Q: The target is acylphosphatase, a bacterial protein.
Target sequence: MRRCLKILVTGKVQAVGYRKYVQAQATQLDIEGTIQNINDGSVNILICGKSTNLDEFIDVLYKGTKGSKVENVLVEPLSQTKDFRGVFRIIGMGEE
Starting binder sequence: QLPERIIYPLEEDESESEEERLEAVRETMRELKREYPNLEGQAFAVRSGGRFRLILFADTIRRLRRAGIDPEEVRERLRRRRRRRQ

Computed backbone of the complex, before any changes:
């Protein structure tokens, strides 16, 4: 079953290679969506994928990179299914 | 009436490192989803205020009930795990 989620990640998660790391992991897990740095230092993630792969993706978010320090991971369902055309994209400018 | 969501605290050992606590939560979630396959991709360990919690969304609660599973069974399963850790 396919499910879509909105995820907010807080902590030291910008300019530490986090978005590139997450993109690589999402691609391996056949998860489509977007990841975007937010001005308050958090990272916003929209994803859709197979239910079995979403559980592993949450673990990916907590693990992070050597430079990251994940404080909170907040998960909400998306009420509407989105079509990200099978790709996980980094949105916006900035450091990894 | 069914609640919009249910949130349960997950057991954490204050003496463990961050990495150990995360691994314990991961194992708890894997075991829970082995016992209740309907929770796969439907229930998540969120972290808020620095502590881990299990969240069940409204549609997840409905799925459990349609399968004849009382969400309280899920809570009781977590309580048994808590007793072992204390």
């Amino acid at each position: 079953m396919r499910r879509c989620l909105k995820i907010l990640v807080t902590g030291k998660v910008q300019a530490v290679g986090y978005r590139k790391y997450v993109q690589a992991q999402a691609t391996q897990l056949d998860i489509e969506g977007t990841i975007q740095n937010i001005n308050d230092g958090s990272v916003n993630i929209l994803i859709c994928g197979k239910s079995t792969n979403l559980d592993e993706f949450i673990d990916v978010l907590y693990k992070g990179t050597k430079g990251s320090k994940v404080e909170n991971v907040l998960v909400e369902p998306l009420s509407q299914t989105k079509d990200f055309r099978g790709v996980f994209r980094i949105i916006g400018m900035g450091e990894e | 009436q069914l609640p919009e969501r249910i949130i349960y605290p997950l057991e954490e050992d204050e003496s463990e490192s961050e990495e150990e606590r995360l691994e314990a939560v991961r194992e708890t979630m894997r075991e829970l989803k082995r016992e209740y396959p309907n929770l796969e991709g439907q229930a998540f360990a969120v972290r808020s205020g620095g502590r881990f919690r299990l969240i069940l969304f409204a549609d997840t609660i409905r799925r459990l009930r349609r399968a004849g599973i009382d969400p309280e069974e899920v809570r009781e399963r977590l309580r048994r795990r808590r007793r072992r850790r204390q």
Every structure and every binding effect discussed here is computed from models, not measured, so take each as a prediction. Trial 1 makes two swaps in the starting design, Q42E/S48K. Residue 42 is in the loop before the binder's strand 2, and residue 48 is near the end of that strand. What do they do?

A: In the starting design, Q42 hydrogen-bonds to the target's R3 and lies against it, while S48 only grazes the target's N72 and L74. With both swaps in place, the binder is predicted to bind more tightly, so E42 and K48 are carried forward. E42 now forms a salt bridge with R3 and rests on the target's M1, and K48 lies along L74. The binder's R47 also gains a side-chain hydrogen bond to the backbone of V70. A negative charge facing the positive R3 probably helps, but the two swaps came together, so neither can claim the gain. One possible cost is that the binder's R63 now sits close to R3, like charge near like.

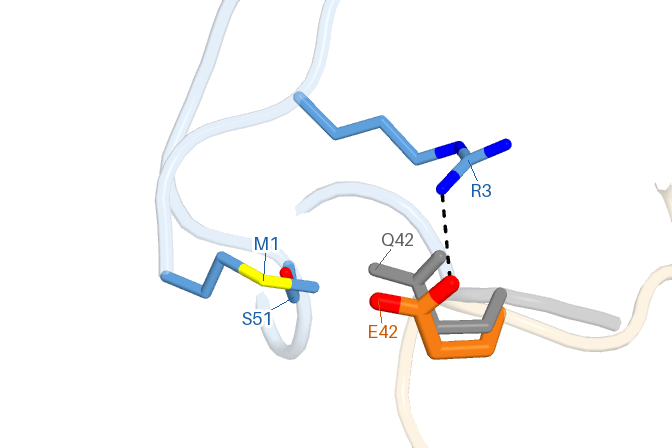
Q42E on the binder, old side chain gray and new one orange, with the target's M1, R3 and S51 in blue. These views use one predicted model apiece and draw its polar contacts as dashes; the discussion ignores those that don't recur across predictions.

Q: Trial 2 puts E40K/R47L on the incumbent. Residue 40 is in the same loop as 42, and residue 47 is in strand 2. What were the old residues doing?

A: E40 rests on the target's T52. R47 does much more: it packs on Y62, E71 and N72, its side chain hydrogen-bonds to the backbones of V70 and E71, and its own backbone bonds to Y62 and V73. The double swap is predicted to bind much more weakly, and the incumbent stays. K40 still rests on T52. L47 still touches Y62, V70 and E71 and keeps the backbone pairing with V73, but the side-chain hydrogen bonds are gone, as are the backbone bonds from residue 47 to Y62 and from the binder's G50 to N72. Leucine has no polar group to replace arginine's, which may be the trouble, though this trial alone cannot separate the two swaps.

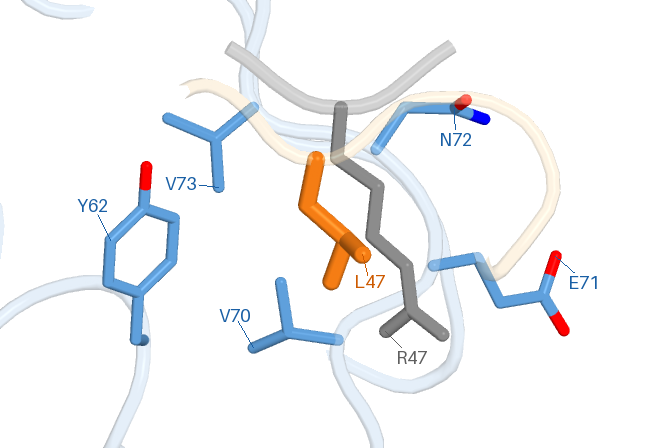
R47L on the binder, with the target's Y62, V70, E71, N72 and V73.

Q: Trial 3 is a single swap, F52Y, in the binder's strand 3. What does F52 touch, and what does the added hydroxyl change?

A: F52 packs against the target's Y62. With tyrosine there, the design is predicted to bind more tightly, and Y52 joins the incumbent. Y52 keeps the packing on Y62, as expected when one aromatic ring replaces another. The contacts don't explain the gain, though: no new one appears, while R47 loses its packing on N72 and G50 its backbone hydrogen bond to N72.

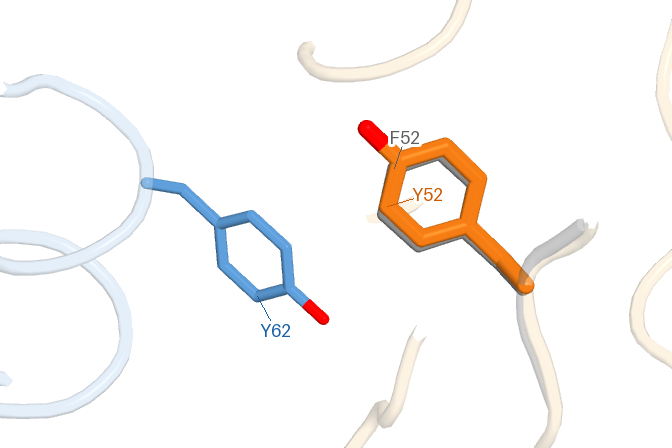
F52Y on the binder, with the target's Y62.

Q: Trial 4 tries A45L on the incumbent, in strand 2. What is A45's role?

A: Its backbone hydrogen-bonds to the target's Y62, and its small side chain adds no packing of note. A45L is predicted to bind much more weakly, so A45 stays. The model finds no placement of this variant that it can trust, which leaves no new contacts to reason from. Leucine is bulkier than alanine, but whether its size is to blame can't be read from this result.

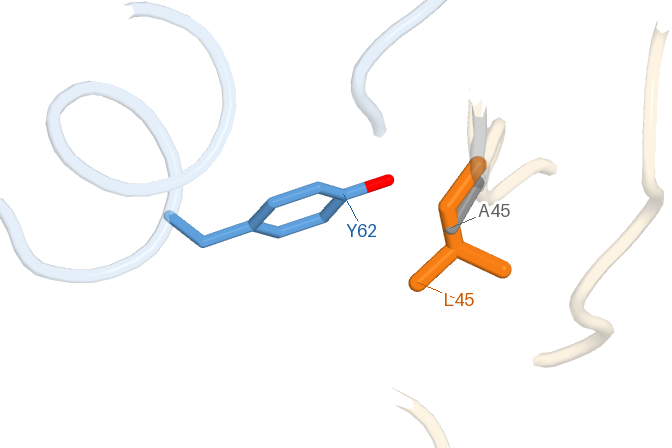
A45L on the binder, with the target's Y62.

Q: Trial 5 moves away from the contact surface: L10I, in a loop near the binder's start. Does L10 reach the target at all?

A: Not in any lasting way, and neither does I10. Even so, the swap is predicted to bind more tightly, and I10 is carried forward. The one change at the interface is that the binder's F57 now also packs on the target's L5. How a swap between two greasy side chains of equal size, away from the target, would bring that about is not clear from the contacts.

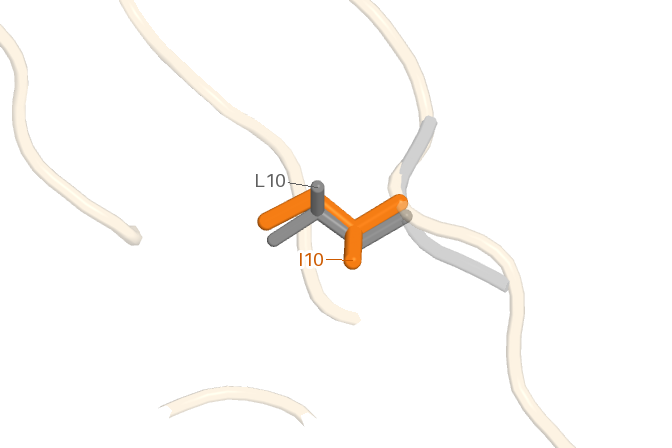
L10I on the binder, with no target residue close enough to be drawn.

Q: Trial 6 is F44E, in strand 2. What surrounds F44?

A: Mostly greasy target side chains: L5, L54 and I58, with R3 alongside. F44E is predicted to bind much more weakly, and F44 stays. No reliable placement comes out of the model, so there are no new contacts to list. The likely reason is that a charged glutamate suits such oily surroundings poorly, and having R3 nearby doesn't appear to make up for it.

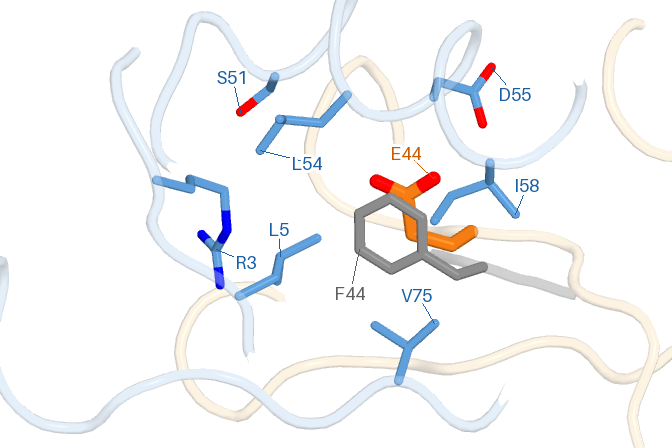
F44E on the binder, with the target's R3, L5, S51, L54, D55, I58 and V75.

Q: Trial 7 returns to the loop with E40S, this time leaving R47 alone. What is at stake?

A: Only E40's packing on the target's T52. Predicted binding is about as tight as before, and the incumbent keeps E40. S40 lies loosely near S51, T52 and D55 without a firm contact. It is a smaller, uncharged side chain, so this spot probably asks little of its residue.

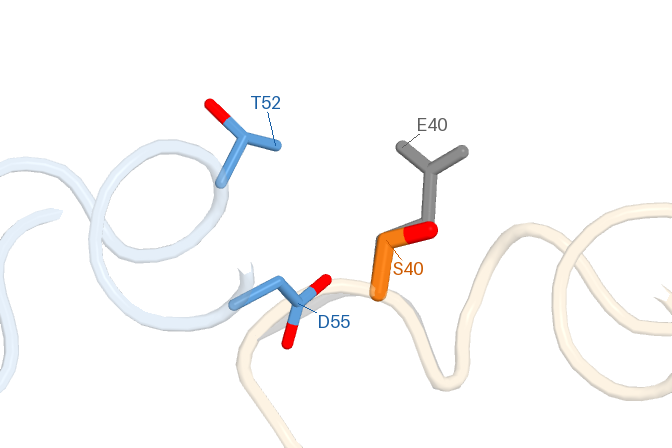
E40S on the binder, with the target's T52 and D55.

Q: Trial 8 combines R26N, on helix 1, with V46Y, in strand 2. What do the two old residues contribute?

A: R26 forms a salt bridge with the target's D59 and packs on it, and V46 packs on the target's V75. Together the swaps are predicted to bind much more weakly, and neither is kept. The model can't settle on a pose. Asparagine has no charge with which to pair with D59, and tyrosine is far larger than valine, so either swap could plausibly do harm. The trial doesn't say which one does.

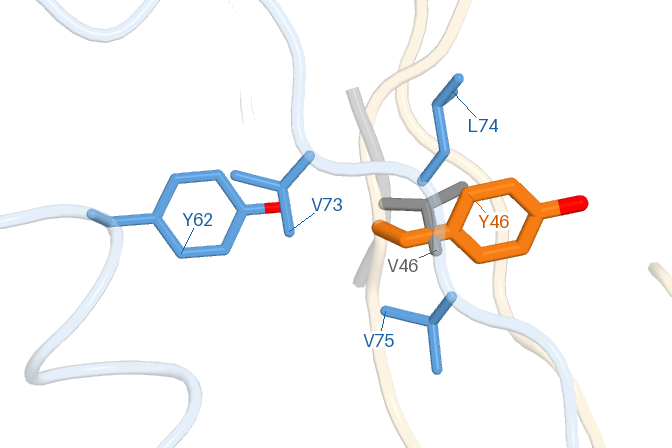
V46Y on the binder, with the target's Y62, V73, L74 and V75.

Q: Trial 9 is F57L, in strand 3. What does F57 hold on to?

A: It packs on the target's L5, V75, E76 and P77. The leucine version is predicted to bind much more weakly, so F57 remains. Again no trustworthy pose emerges. Leucine is greasy too, but smaller and without a ring, and it may fill this site less well.

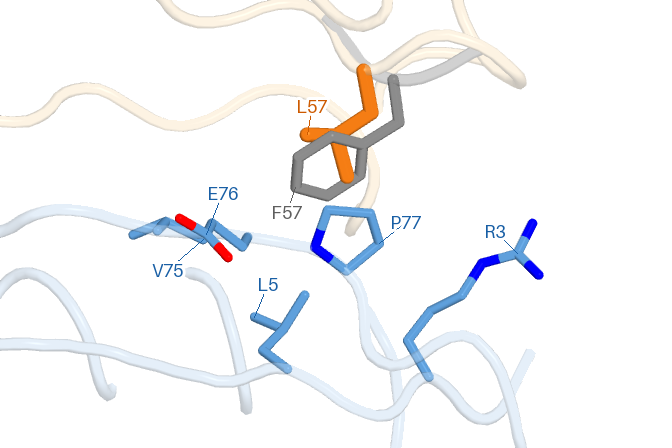
F57L on the binder, with the target's R3, L5, V75, E76 and P77.

Q: Trial 10 tests the same position with a longer, more flexible side chain, F57M. Does that change the picture?

A: The starting contacts are the same four: L5, V75, E76 and P77. F57M is also predicted to bind much more weakly, and the model once more gives no dependable pose. Since leucine and methionine are both greasy, greasiness alone doesn't seem to be enough here. The aromatic ring is what both of them lack.

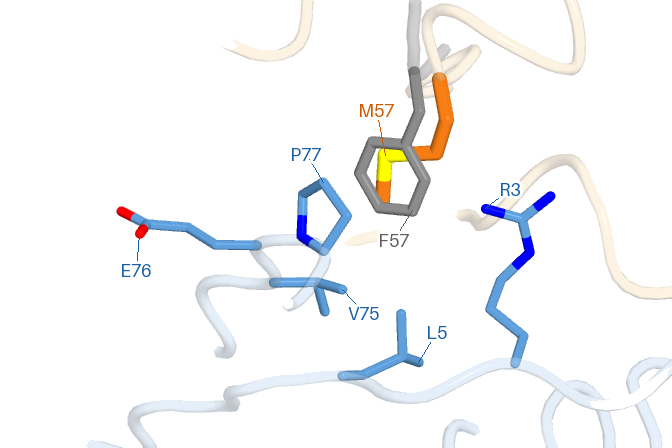
F57M on the binder, with the target's R3, L5, V75, E76 and P77.

Q: Trial 11 brings A45L back, now paired with N38I in the loop after helix 1, and on an incumbent that carries I10. What does N38 do?

A: N38 has no steady contact with the target, and A45 offers its backbone hydrogen bond to Y62. This pair is predicted to bind more tightly, and both I38 and L45 are carried forward. L45 keeps the backbone bond and now packs on Y62 as well, a plausible benefit of a larger greasy side chain. F44 picks up V75 but lets go of L54 and I58, and F57 loses L5. I38 still doesn't touch the target. Why A45L does well here and badly in trial 4 is open: N38I and the earlier L10I both differ between the two, and N38I was never tried alone.

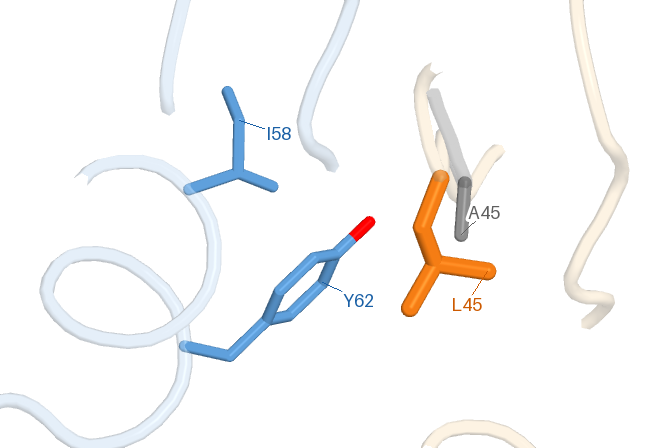
A45L on the binder, with the target's I58 and Y62.

Q: Trial 12 is R47K on the new incumbent. What does R47 hold at this stage?

A: It packs on the target's Y62, its side chain hydrogen-bonds to the backbone of V70, and its backbone bonds to Y62 and V73. With lysine, binding is predicted to be about as tight, and R47 stays. K47 keeps all of those contacts and adds packing on E71. Both residues are long and positively charged, which probably makes them interchangeable here.

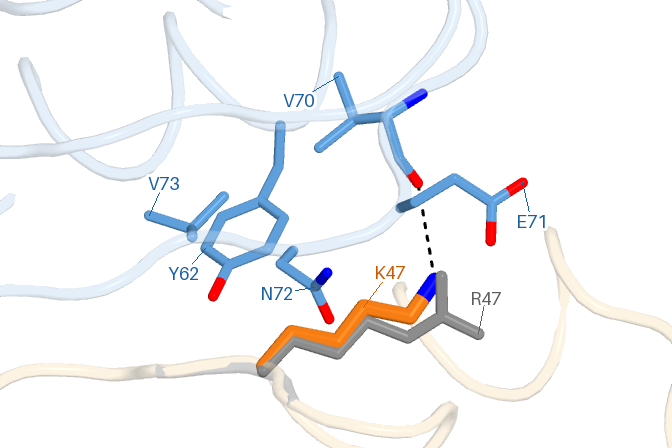
R47K on the binder, with the target's Y62, V70, E71, N72 and V73.

Q: Trial 13 tests E40K without any change at R47. What does the charge reversal do?

A: In this incumbent E40 is only loosely near the target's S51, T52 and D55. The swap leaves predicted binding about level, and E40 stays. K40 is just as loosely placed, so its charge probably has little to act on. That shifts suspicion for trial 2 towards R47L, though the incumbent has changed since then.

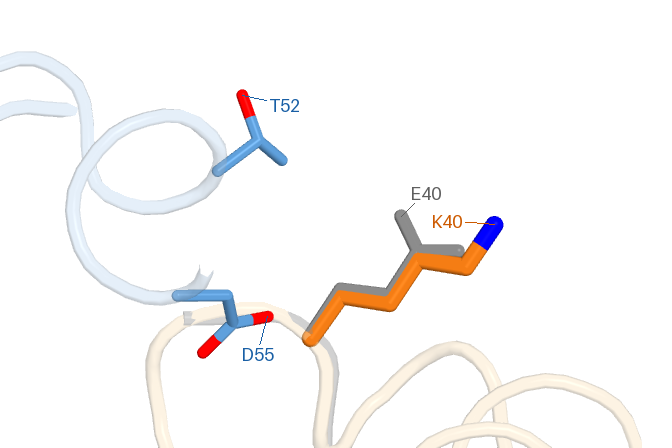
E40K on the binder, with the target's T52 and D55.

Q: Trial 14 is E12V, in the loop near the binder's start. Does E12 meet the target?

A: It has no steady contact, and V12 has none either. Yet the swap is predicted to bind more weakly, and E12 stays. Elsewhere, Y52 loses its packing on the target's Y62 while F57 regains L5. The lost aromatic contact may be part of the cost, but nothing in the contacts links it to residue 12.

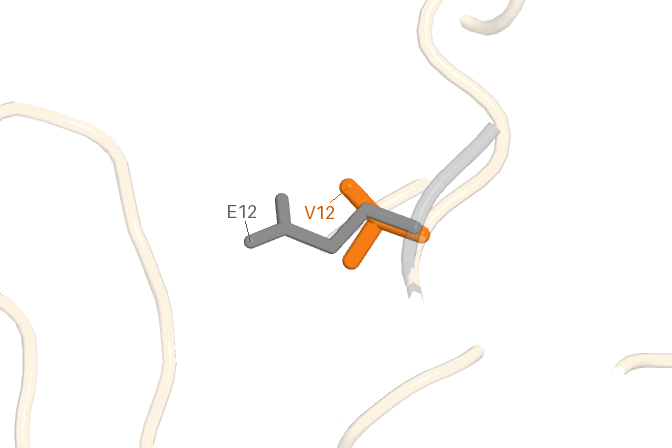
E12V on the binder, with no target residue close enough to be drawn.

Q: Trial 15 repeats R47K and adds R21Q, on helix 1. What does R21 bring?

A: R21 has no steady target contact, and R47's contacts are those of trial 12. The pair is predicted to bind about as tightly as the incumbent, which stands. Q21 also stays clear of the target. K47 packs on Y62 and E71 and keeps its backbone bonds, but this time not the side-chain hydrogen bond to V70's backbone. That bond may therefore matter less than it looks.

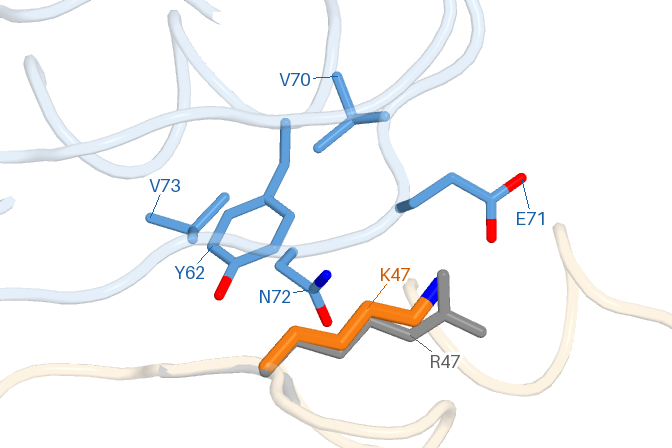
R47K on the binder, with the target's Y62, V70, E71, N72 and V73.

Q: Trial 16 is E42N, at the loop position changed in trial 1. What becomes of the salt bridge?

A: E42's salt bridge with the target's R3 gives way to a hydrogen bond from N42. Predicted binding is about the same, and E42 is retained. The binder's G41 also gains a backbone hydrogen bond to R3, which may help offset the lost charge pairing.

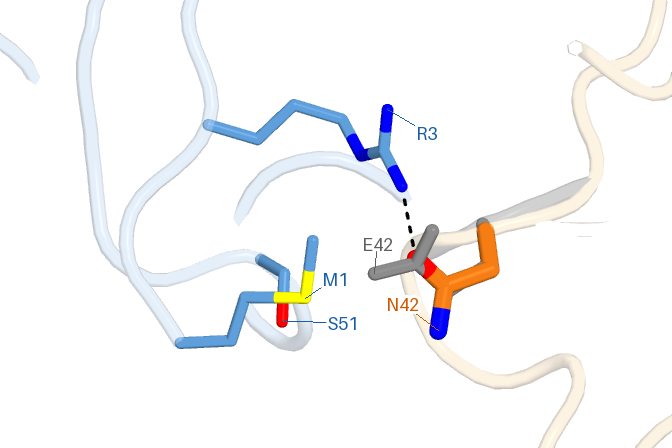
E42N on the binder, with the target's M1, R3 and S51.

Q: Trial 17 is E16L, in the loop leading up to helix 1. Any contact there?

A: None that lasts, before or after. The swap makes no real difference to predicted binding, and the incumbent keeps E16. With the side chain clear of the target, that is unsurprising.

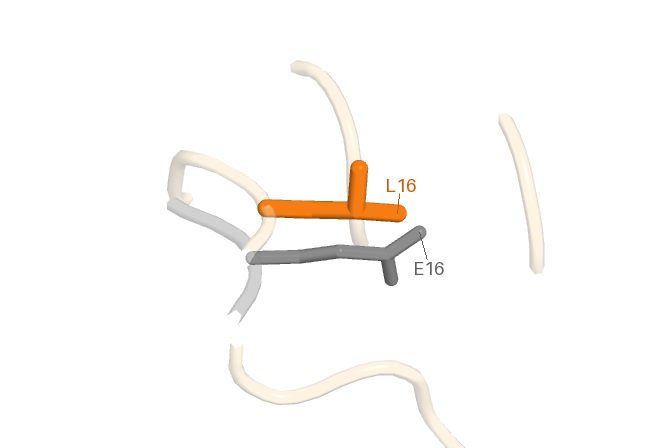
E16L on the binder, with no target residue close enough to be drawn.

Q: Which design stands at the end?

A: The incumbent from trial 11, carrying L10I, N38I, Q42E, A45L, S48K and F52Y. It is predicted to bind much more tightly than the starting design.
Final binder sequence: QLPERIIYPIEEDESESEEERLEAVRETMRELKREYPILEGEAFLVRKGGRYRLILFADTIRRLRRAGIDPEEVRERLRRRRRRRQ

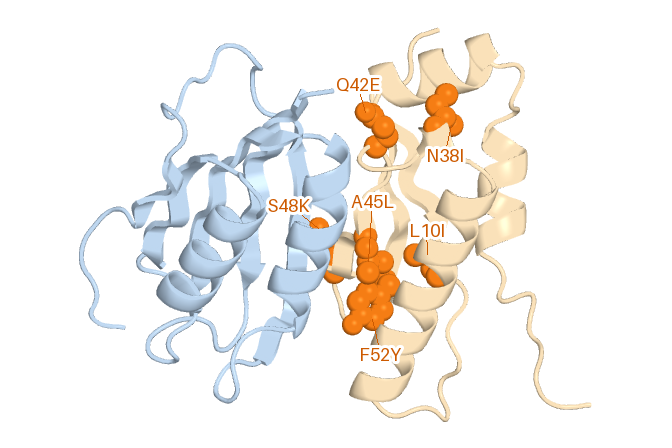
The whole final complex, target pale blue and binder pale orange, with the side chains that differ from the start as orange spheres.

Q: What, then, does this target want from a binder?

A: The predictions favor a greasy, partly aromatic core ringed by matched charges. F44 and F57 anchor that core against the target's L5 and V75, with F57 also reaching E76 and P77. Position 57 favors phenylalanine over leucine or methionine, and position 44 should not take a glutamate. Beside them, the target's Y62 favors an aromatic at 52, and L22 packs there too. Leucine at 45 also packs on Y62, but it is favored only in the background that has I38 and I10.

Around the core, position 47 favors a long, positive side chain, arginine or lysine. Leucine there looks risky, though it was tried only alongside E40K. R26 and K33 on helix 1 pair with the target's acidic D59 and D55. Keeping those charges is sensible, but R26 was changed only together with V46, and K33 never. Near the target's positive R3, the binder's own D59 offers a negative partner, and position 42 accepts glutamate or asparagine about equally. K48 lies along L74, but its share of the gain in trial 1 is unknown.

Position 40 is forgiving: glutamate, serine and lysine come out about level. Positions away from the target still deserve care, since L10I is predicted to help and E12V to hurt for reasons the contacts don't show. Above all, the predictions warn against putting charge into the greasy core, trimming its aromatic rings, or assuming that a swap will behave the same way in a different background.